Redesigning a nanobody against a Termititenax protein

The target is a putative nucleotidyltransferase from Termititenax.

Target sequence: MKNETLVSDLVENLKPANPYKIVLFGSCARDEMTADSDIDLMVVLDNDDVAKTYEERAQKELAVCKLVRDINYKVALDILVYSKKELSILKDYGNFFIEEVEKTGKVIYEKGN

Starting nanobody, numbered sequentially along the chain: EVQLQASGGGFVQPGGSLRLSCAASGSLSRVNAVGWFRQAPGKEREFVSAIMIILEDGSYYADSVKGRFTISRDNSKNTVYLQMNSLRAEDTATYYCAPGHGGSRPSHYKYWGQGTQVTVSS

Modelled complex:
């Protein structure tokens, strides 16, 4: 599967989750992928929900992962899910992971673009 | 970047307890999650427990340790603790802690430090 087709399929399959932004990160974003590399995605949902427990967060991630299950059978995916509000909170704390994604991540979808 | 160092291992009899410490070189408030993993000789590195620092109740556990192990944090000391109770021989391993973005896969965690040995034997 070519990268352009993969990215287009990911975005289309994820649209039912009402994403605000989808970002590739990790080795794929740095052009360092190998045959064994996961595709790392950060999906930012267009809402202000804030998970309080790990179980709440896991359920949100599971719901998003189900949308791309057919792609995940072909390519290993690693998906992180945040709301817009959660992303704002992490940025206010100076979260190291979010800073890294902002520096090196590749935005493949953004609402209003 | 935050480096984490595991300590507090030792020898203990079955049924005993140990508390491991994972001390951070910087502020934990900037870290997404801290995970504990263990590796016995000849086995793959195995998830034990993690705490998502960004959640009010962010602790979670592998099924094999639920009810026996408790993860906690003290942000004032930039330290995460793993309280291990009711220890069994199969808990014998080198224990590692690392920062990560969450989940239970070792690939979600980076900057592995030195481990601390836990040996459960009569």
């Amino acid at each position: 599967m070519k990268n352009e087709t993969l990215v287009s399929d990911l975005v289309e399959n994820l649209k039912p989750a009402n994403p605000y932004k989808i970002v590739l990160f990790g080795s794929c974003a740095r052009d360092e992928m190998t045959a064994d590399s996961d595709i790392d995605l950060m999906v930012v949902l267009d809402n202000d929900d804030v998970a309080k427990t790990y179980e709440e967060r896991a359920q949100k991630e599971l719901a998003v992962c189900k949308l791309v299950r057919d792609i995940n059978y072909k390519v290993a995916l690693d998906i992180l899910v945040y709301s817009k509000k959660e992303l704002s909170i992490l940025k206010d704390y100076g979260n190291f992971f979010i800073e890294e994604v902002e520096k090196t991540g590749k935005v493949i979808y953004e609402k209003g673009n | 970047e935050v480096q984490l160092q595991a300590s507090g291992g030792g020898f203990v009899q079955p049924g005993g307890s140990l508390r491991l410490s994972c001390a951070a070189s910087g502020s934990l408030s900037r870290v997404n999650a801290v995970g504990w993993f263990r590796q016995a000789p000849g086995k793959e590195r195995e998830f034990v427990s993690a705490i998502m620092i960004i959640l009010e109740d962010g602790s979670y556990y592998a099924d094999s340790v639920k009810g026996r192990f408790t993860i906690s944090r003290d942000n004032s000391k930039n330290t995460v603790y793993l309280q291990m109770n009711s220890l069994r021989a199969e808990d014998t391993a080198t224990y590692y802690c690392a920062p990560g973005h969450g989940g239970s896969r070792p690939s979600h965690y980076k900057y592995w430090g030195q481990g601390t040995q836990v040996t459960v034997s009569s």

All structures and binding effects described here are computed rather than measured.

Round 1 tries S59M in the binder's CDR2 loop, and predicted affinity stays about the same. Ser59 only grazes the target's Tyr54, and the longer methionine finds no lasting partner, which suggests that this position contributes little. The starting design remains the current lead.

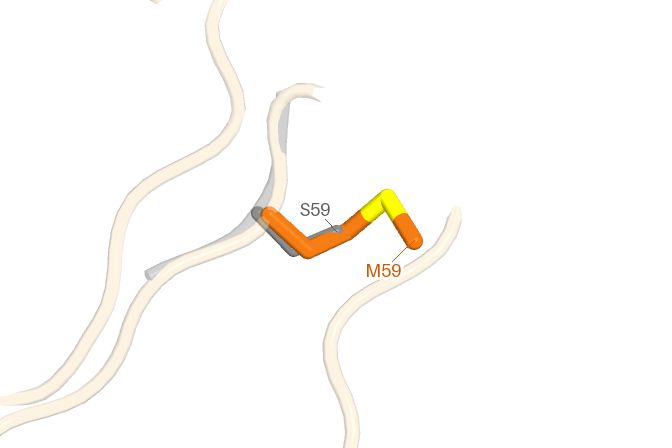
The binder's S59M change, old side chain gray and new orange, with no target residue (blue in close-ups) near enough to draw. In every panel, a dashed line is a polar contact in that particular model; the description keeps to bonds found in a majority of the models.

Upon S29R and I54L in round 2, the complex is predicted to form about as readily as before. In CDR1, Arg29 lies against the target's Tyr93 and hydrogen bonds to it, where serine hardly reached. In CDR2, Leu54 keeps isoleucine's contact with target Leu90 and also meets Tyr93. The extra contacts bring no clear advantage, and neither change is kept.

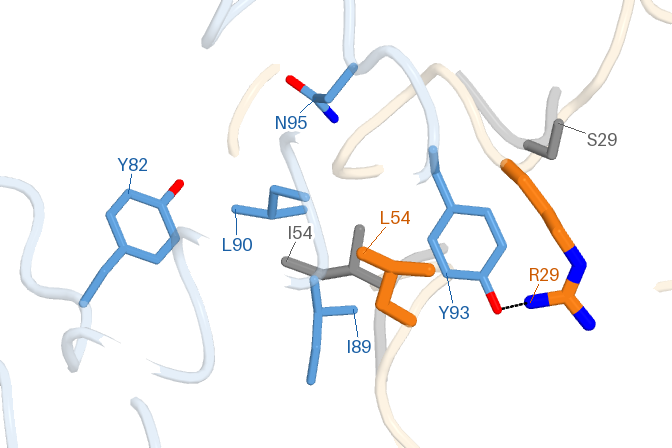
S29R and I54L, with target residues including Ile89, Leu90 and Tyr93.

Round 3 makes H108R in CDR3, and the modelled interaction benefits. The binder's His108 touched and hydrogen bonded to target Asp78. Arginine forms salt bridges with both Asp78 and Glu61 of the target and adds a hydrogen bond to the backbone of its Ile79. Binder Arg105 also picks up a salt bridge to Asp78. Longer than histidine and reliably positive, arginine seems well suited to spanning this acidic patch. The variant becomes the current lead.

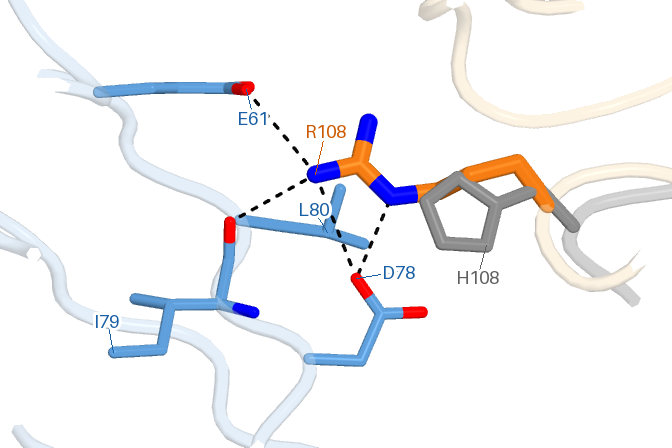
H108R beside target Glu61, Asp78, Ile79 and Leu80.

For predicted binding, round 4's combination of R30L, V31H and R108L is severely detrimental. The binder gives up Arg30, which paired with target Glu99, and Arg108, which paired with target Glu61 and Asp78, while its Val31 made only glancing contacts. No reliable complex emerges, so the new side chains cannot be placed. Losing both positive charges is a plausible cause, and the changes are dropped.

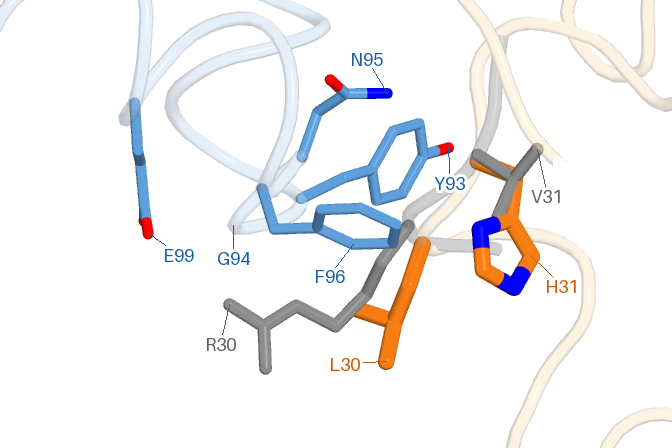
R30L and V31H, with target residues including Gly94, Phe96 and Glu99.

With V31I and I53R in place in round 5, the binder is predicted to outbind the current lead. Its Ile31 stays on the fringe, much as valine did. Its Arg53 rests against target Tyr93, where isoleucine had no stable partner, and arginine's flat, charged tip generally suits aromatic rings. Nearby, binder Asn32 trades hydrogen bonds to target Tyr82 and Asn95 for contact with Leu90, binder Ile54 reaches target Glu86, and binder Met52 leaves target Tyr54. Neither change can be credited alone, and both are carried forward.

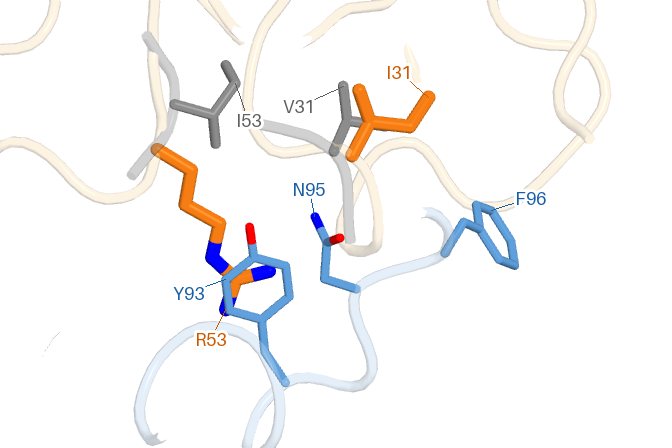
V31I and I53R near target Tyr93, Asn95 and Phe96.

In round 6, predicted affinity for the L55Q, G103W and K110S variant falls sharply. Binder Leu55 lay along the target from Ala51 to Tyr54, but the polar glutamine holds only Lys52, and neighboring CDR2 contacts slip too. In CDR3, Trp103 gains contact with target Tyr54 and Arg57, while Ser110 loses lysine's faint touch on target Glu100. The new ring may be unable to make up for a loosened CDR2. The current lead stands.

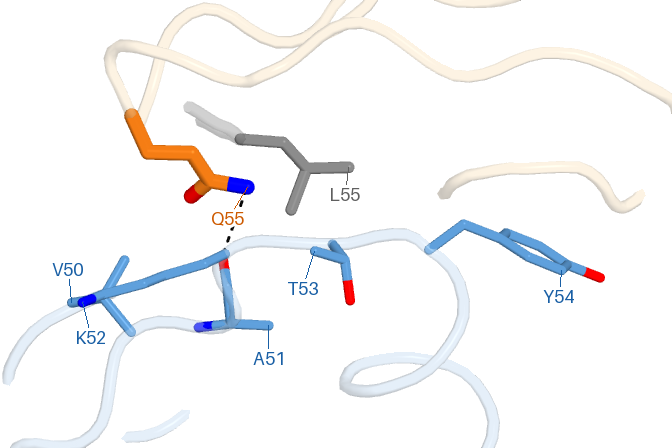
L55Q alongside the target stretch from Val50 to Tyr54.

Upon S29Y, I54L and R108H in round 7, the complex is expected to form far less readily. Binder Tyr29 settles against target Tyr93, and binder Leu54 adds target Tyr82 and Ile89 to its neighbors. However, His108 swaps arginine's salt bridges and backbone bond for a hydrogen bond to target Asp78. Because this undoes round 3, it is the likeliest cause. Nothing is kept.

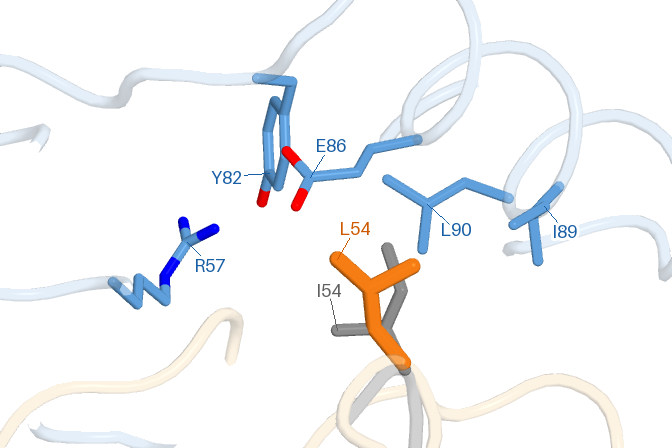
I54L among target Arg57, Tyr82, Glu86, Ile89 and Leu90.

Round 8 combines R30N, M52E and R105K, and the computed interaction benefits. Binder Asn30 gives up the salt bridge to target Glu99, but its backbone hydrogen bonds to target Asn95 and Phe96. Binder Glu52 forms a salt bridge with target Arg57, which methionine merely leaned on, and Lys105 preserves the binder's pairing with target Asp78. Binder Asp57 also comes against target Thr53. The new charge pair at position 52 is an appealing explanation, though it is not tested alone. All three changes join the current lead.

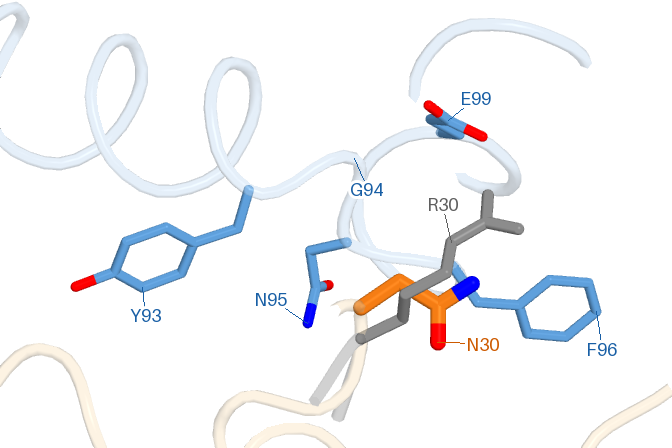
R30N, with target residues including Gly94, Asn95, Phe96 and Glu99.

For predicted binding, S29D with D57L in round 9 is detrimental. Binder position 29 still only brushes target Tyr93. Leu57 spreads over the target's Ala51, Lys52, Thr53 and Arg57, but the backbone hydrogen bond that Asp57 made to Lys52 disappears. Other CDR2 contacts shift, and binder Arg53 leaves target Tyr93. Broader contact may come at the cost of how the loop sits, and the pair is set aside.

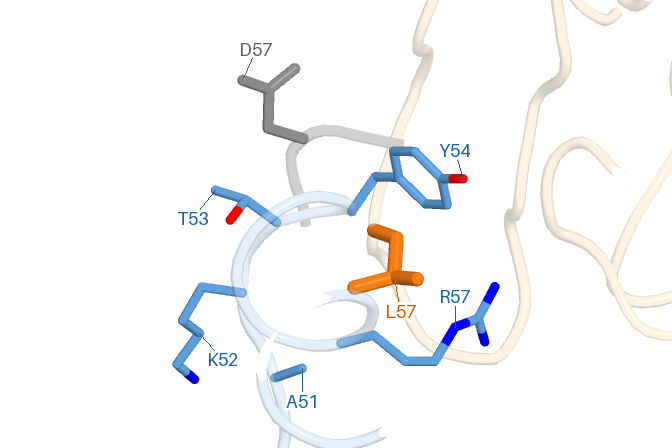
D57L near target Ala51 to Tyr54 and Arg57, with the old binder overlaid on the new pose.

With I54M, G103A and R108Y in round 10, the binder is predicted to fall far short of the current lead. Its Ile54 had rested on target Glu86, Ile89 and Leu90, its Gly103 had skimmed target Tyr54, and its Arg108 had held the acidic patch. The new complex is too uncertain to read. Tyrosine cannot replace arginine's charge, although the other changes may matter as well. All are discarded.

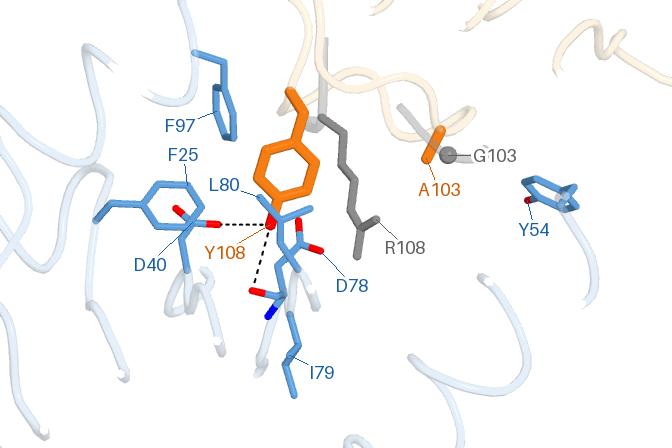
R108Y and G103A, with target residues including Tyr54, Asp78 and Leu80.

Round 11 introduces R53Y, P99F and S107R, and predicted affinity drops steeply. Binder Arg53 touched target Tyr93 and binder Pro99 touched target Phe97, yet neither aromatic replacement finds a steady partner. Arg107 forms salt bridges with the target's Asp40 and Asp78, but its neighbor Arg108 loses target Glu61. Removing a rigid proline and adding another charge may rearrange CDR3. The current lead is unchanged.

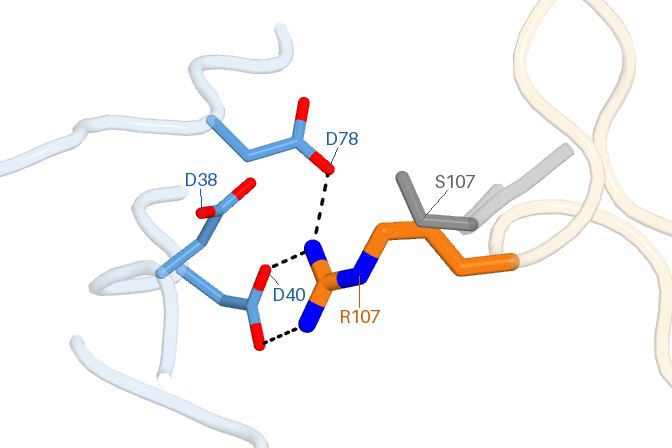
S107R near target Asp38, Asp40 and Asp78.

Upon I54V and E56T in round 12, the modelled complex forms much less readily. The binder's smaller Val54 keeps target Leu90 and gains Tyr93, but lets go of Glu86 and Ile89. Its Thr56 touches target Lys52 and Thr53 without Glu56's backbone hydrogen bond, and its Leu55 shifts from target Ala51 and Lys52 toward Tyr82 and Glu86. As in round 9, CDR2 seems to be displaced, and neither change survives.

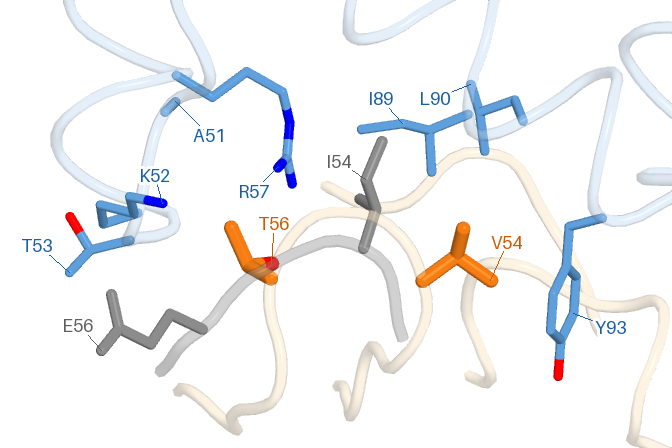
I54V and E56T, with target residues including Lys52, Thr53, Leu90 and Tyr93.

In round 13, the predicted interaction between the target and the I54T, L55F and Y111F variant suffers badly. Binder Thr54 leaves the target helix that isoleucine rested on, and binder Phe55 meets target Val50 in place of Ala51 through Tyr54. In CDR3, Phe111 keeps target Phe96 but loses Phe97, and Lys105 parts from target Asp78. Both polarity and shape may be at fault, but the three effects cannot be separated. The variant is dropped.

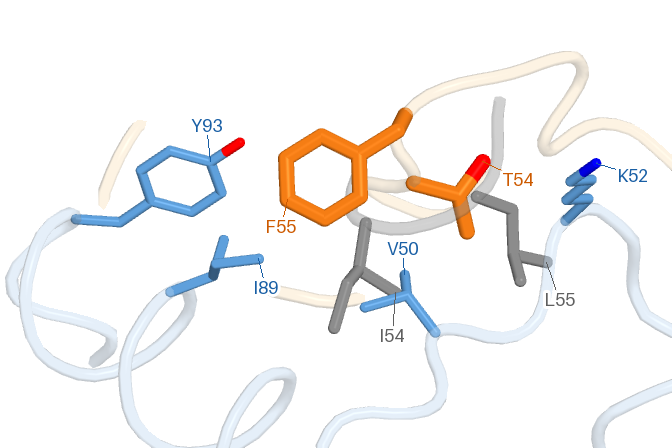
L55F and I54T with target Val50, Lys52, Ile89 and Tyr93, the old binder overlaid on the new pose.

For computed binding, N30F in round 14 is roughly neutral. Like asparagine, the binder's Phe30 sits against target Gly94 and bonds through its backbone to target Asn95, though the backbone bond to target Phe96 is lost. That such different residues perform alike suggests a tolerant position. The current lead keeps Asn30.

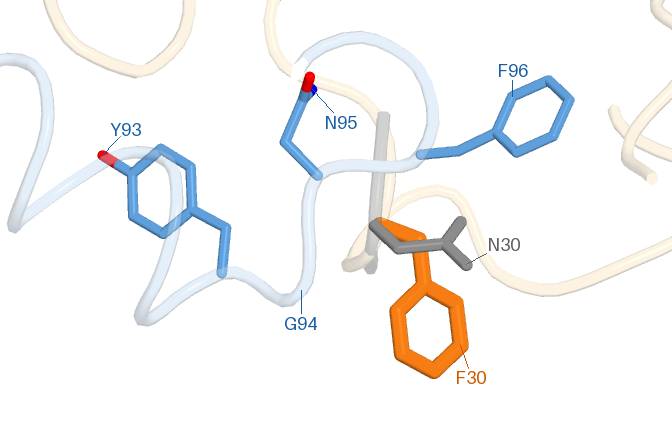
N30F beside target Tyr93, Gly94, Asn95 and Phe96.

With S29L, N30R and E56F in round 15, the binder is expected to underperform the current lead by a wide margin. Its Leu29 remains peripheral, and its Arg30 regains the salt bridge to target Glu99. Phe56 covers target Lys52, Thr53, Tyr54 and Arg57, but lacks Glu56's backbone bond to Lys52. Binder Arg53 also loses target Tyr93, and binder Ile54 loses target Glu86 and Ile89. A disturbed CDR2 is again a reasonable suspect, and no change is kept.

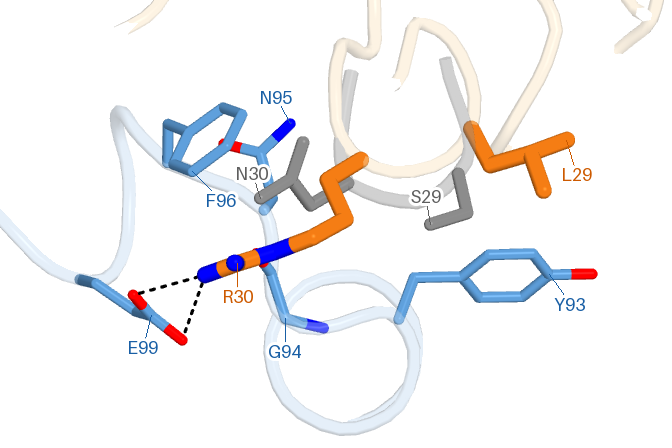
N30R and S29L, with target residues including Tyr93, Phe96 and Glu99.

Round 16 tries E52I, R53F and S104G, and predicted affinity goes down a long way. Binder Ile52 touches target Tyr54 but cannot replace glutamate's salt bridge to target Arg57. Binder Phe53 fails to hold target Tyr93, echoing the tyrosine in round 11, while position 104 scarcely meets the target either way. The result is consistent with a preference for charged residues at binder positions 52 and 53, which the current lead retains.

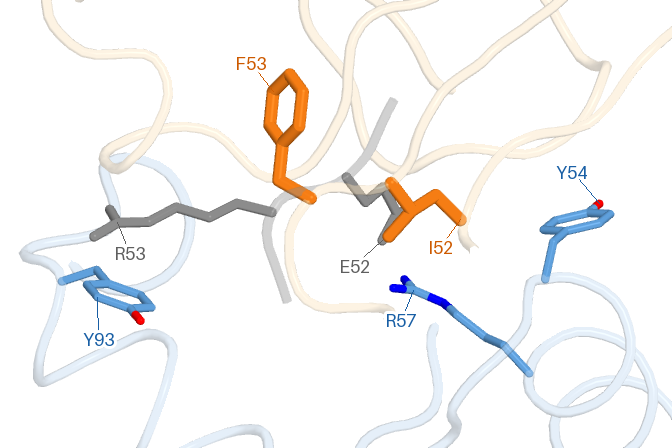
E52I and R53F near target Tyr54, Arg57 and Tyr93.

Upon I54L alone in round 17, the complex is predicted to form about as readily. Leucine keeps isoleucine's contacts with target Glu86, Ile89 and Leu90 and adds Tyr82, while binder Asn30 loses its backbone bond to target Phe96. The helix appears to accept either isomer, which suggests that round 7's loss came from the accompanying changes. Ile54 stays.

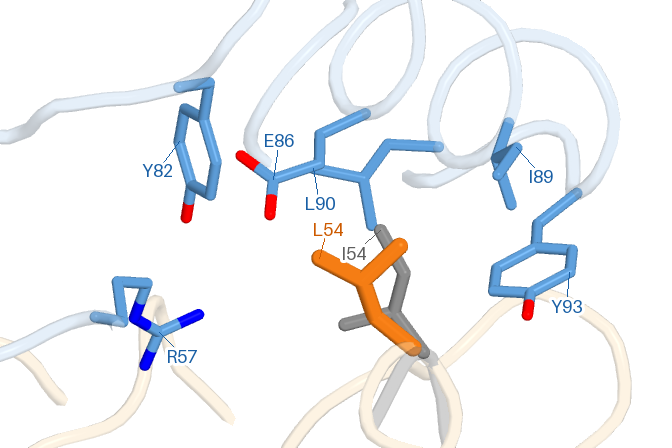
I54L, with target residues including Tyr82, Glu86, Ile89 and Leu90.

Round 18 puts P99M, H101L and R108I into CDR3, and the modelled interaction suffers greatly. Met99 loses proline's contact with target Phe97. Leu101 keeps that ring but trades target Leu80 for Leu90 and Ile98. Ile108 touches target Leu80 and Phe97 with no salt bridges, and binder Lys110 and Tyr111 both come away from Phe97. Hydrophobic contact seems a poor substitute for this loop's charge and shape, and the changes are rejected.

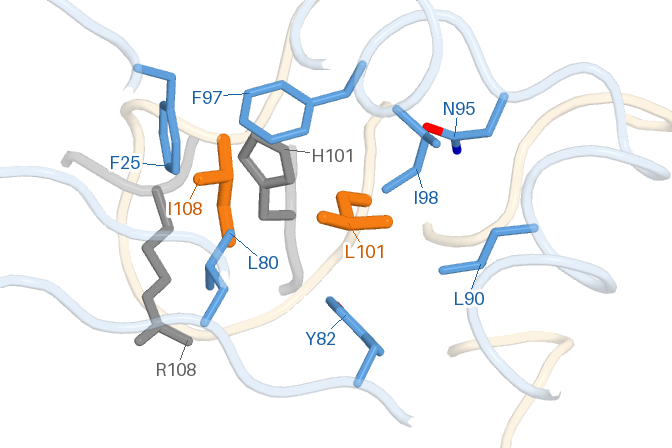
H101L and R108I, with target residues including Leu80, Leu90, Phe97 and Ile98.

The best design overall is the one from round 8, carrying R30N, V31I, M52E, I53R, R105K and H108R. It is predicted to bind far better than the starting nanobody, with a confidently modelled interface.

Final sequence: EVQLQASGGGFVQPGGSLRLSCAASGSLSNINAVGWFRQAPGKEREFVSAIERILEDGSYYADSVKGRFTISRDNSKNTVYLQMNSLRAEDTATYYCAPGHGGSKPSRYKYWGQGTQVTVSS

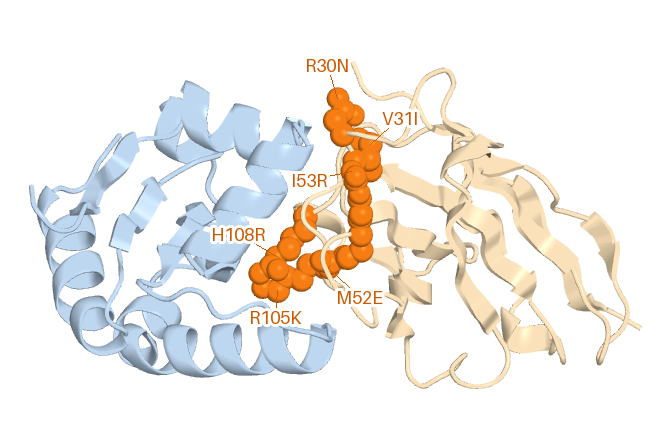
The whole final complex, target pale blue and binder pale orange, with side chains that differ from the start as orange spheres.

The predictions favor a binder that matches this target's charges locally. The clearest case is arginine at binder position 108, which spans target Glu61 and Asp78, and every variant that removes it fares far worse. Lysine or arginine at binder position 105 can also pair with Asp78. Binder Glu52 facing target Arg57 and binder Arg53 against target Tyr93 look favorable too, although that evidence comes from combined changes.

Around those charges, the models favor isoleucine or leucine at binder position 54, against the target helix around Leu90, and leucine at 55, along target Ala51 to Tyr54. They favor keeping binder Glu56 and Asp57, whose backbones bond to target Lys52, and binder Pro99, His101, Lys110 and Tyr111, which gather around target Phe97. Binder positions 29, 30 and 59 appear more forgiving. The changes to avoid, by these predictions, are those that gain hydrophobic contact at the expense of the Arg108 salt bridges or CDR2's backbone hydrogen bonds.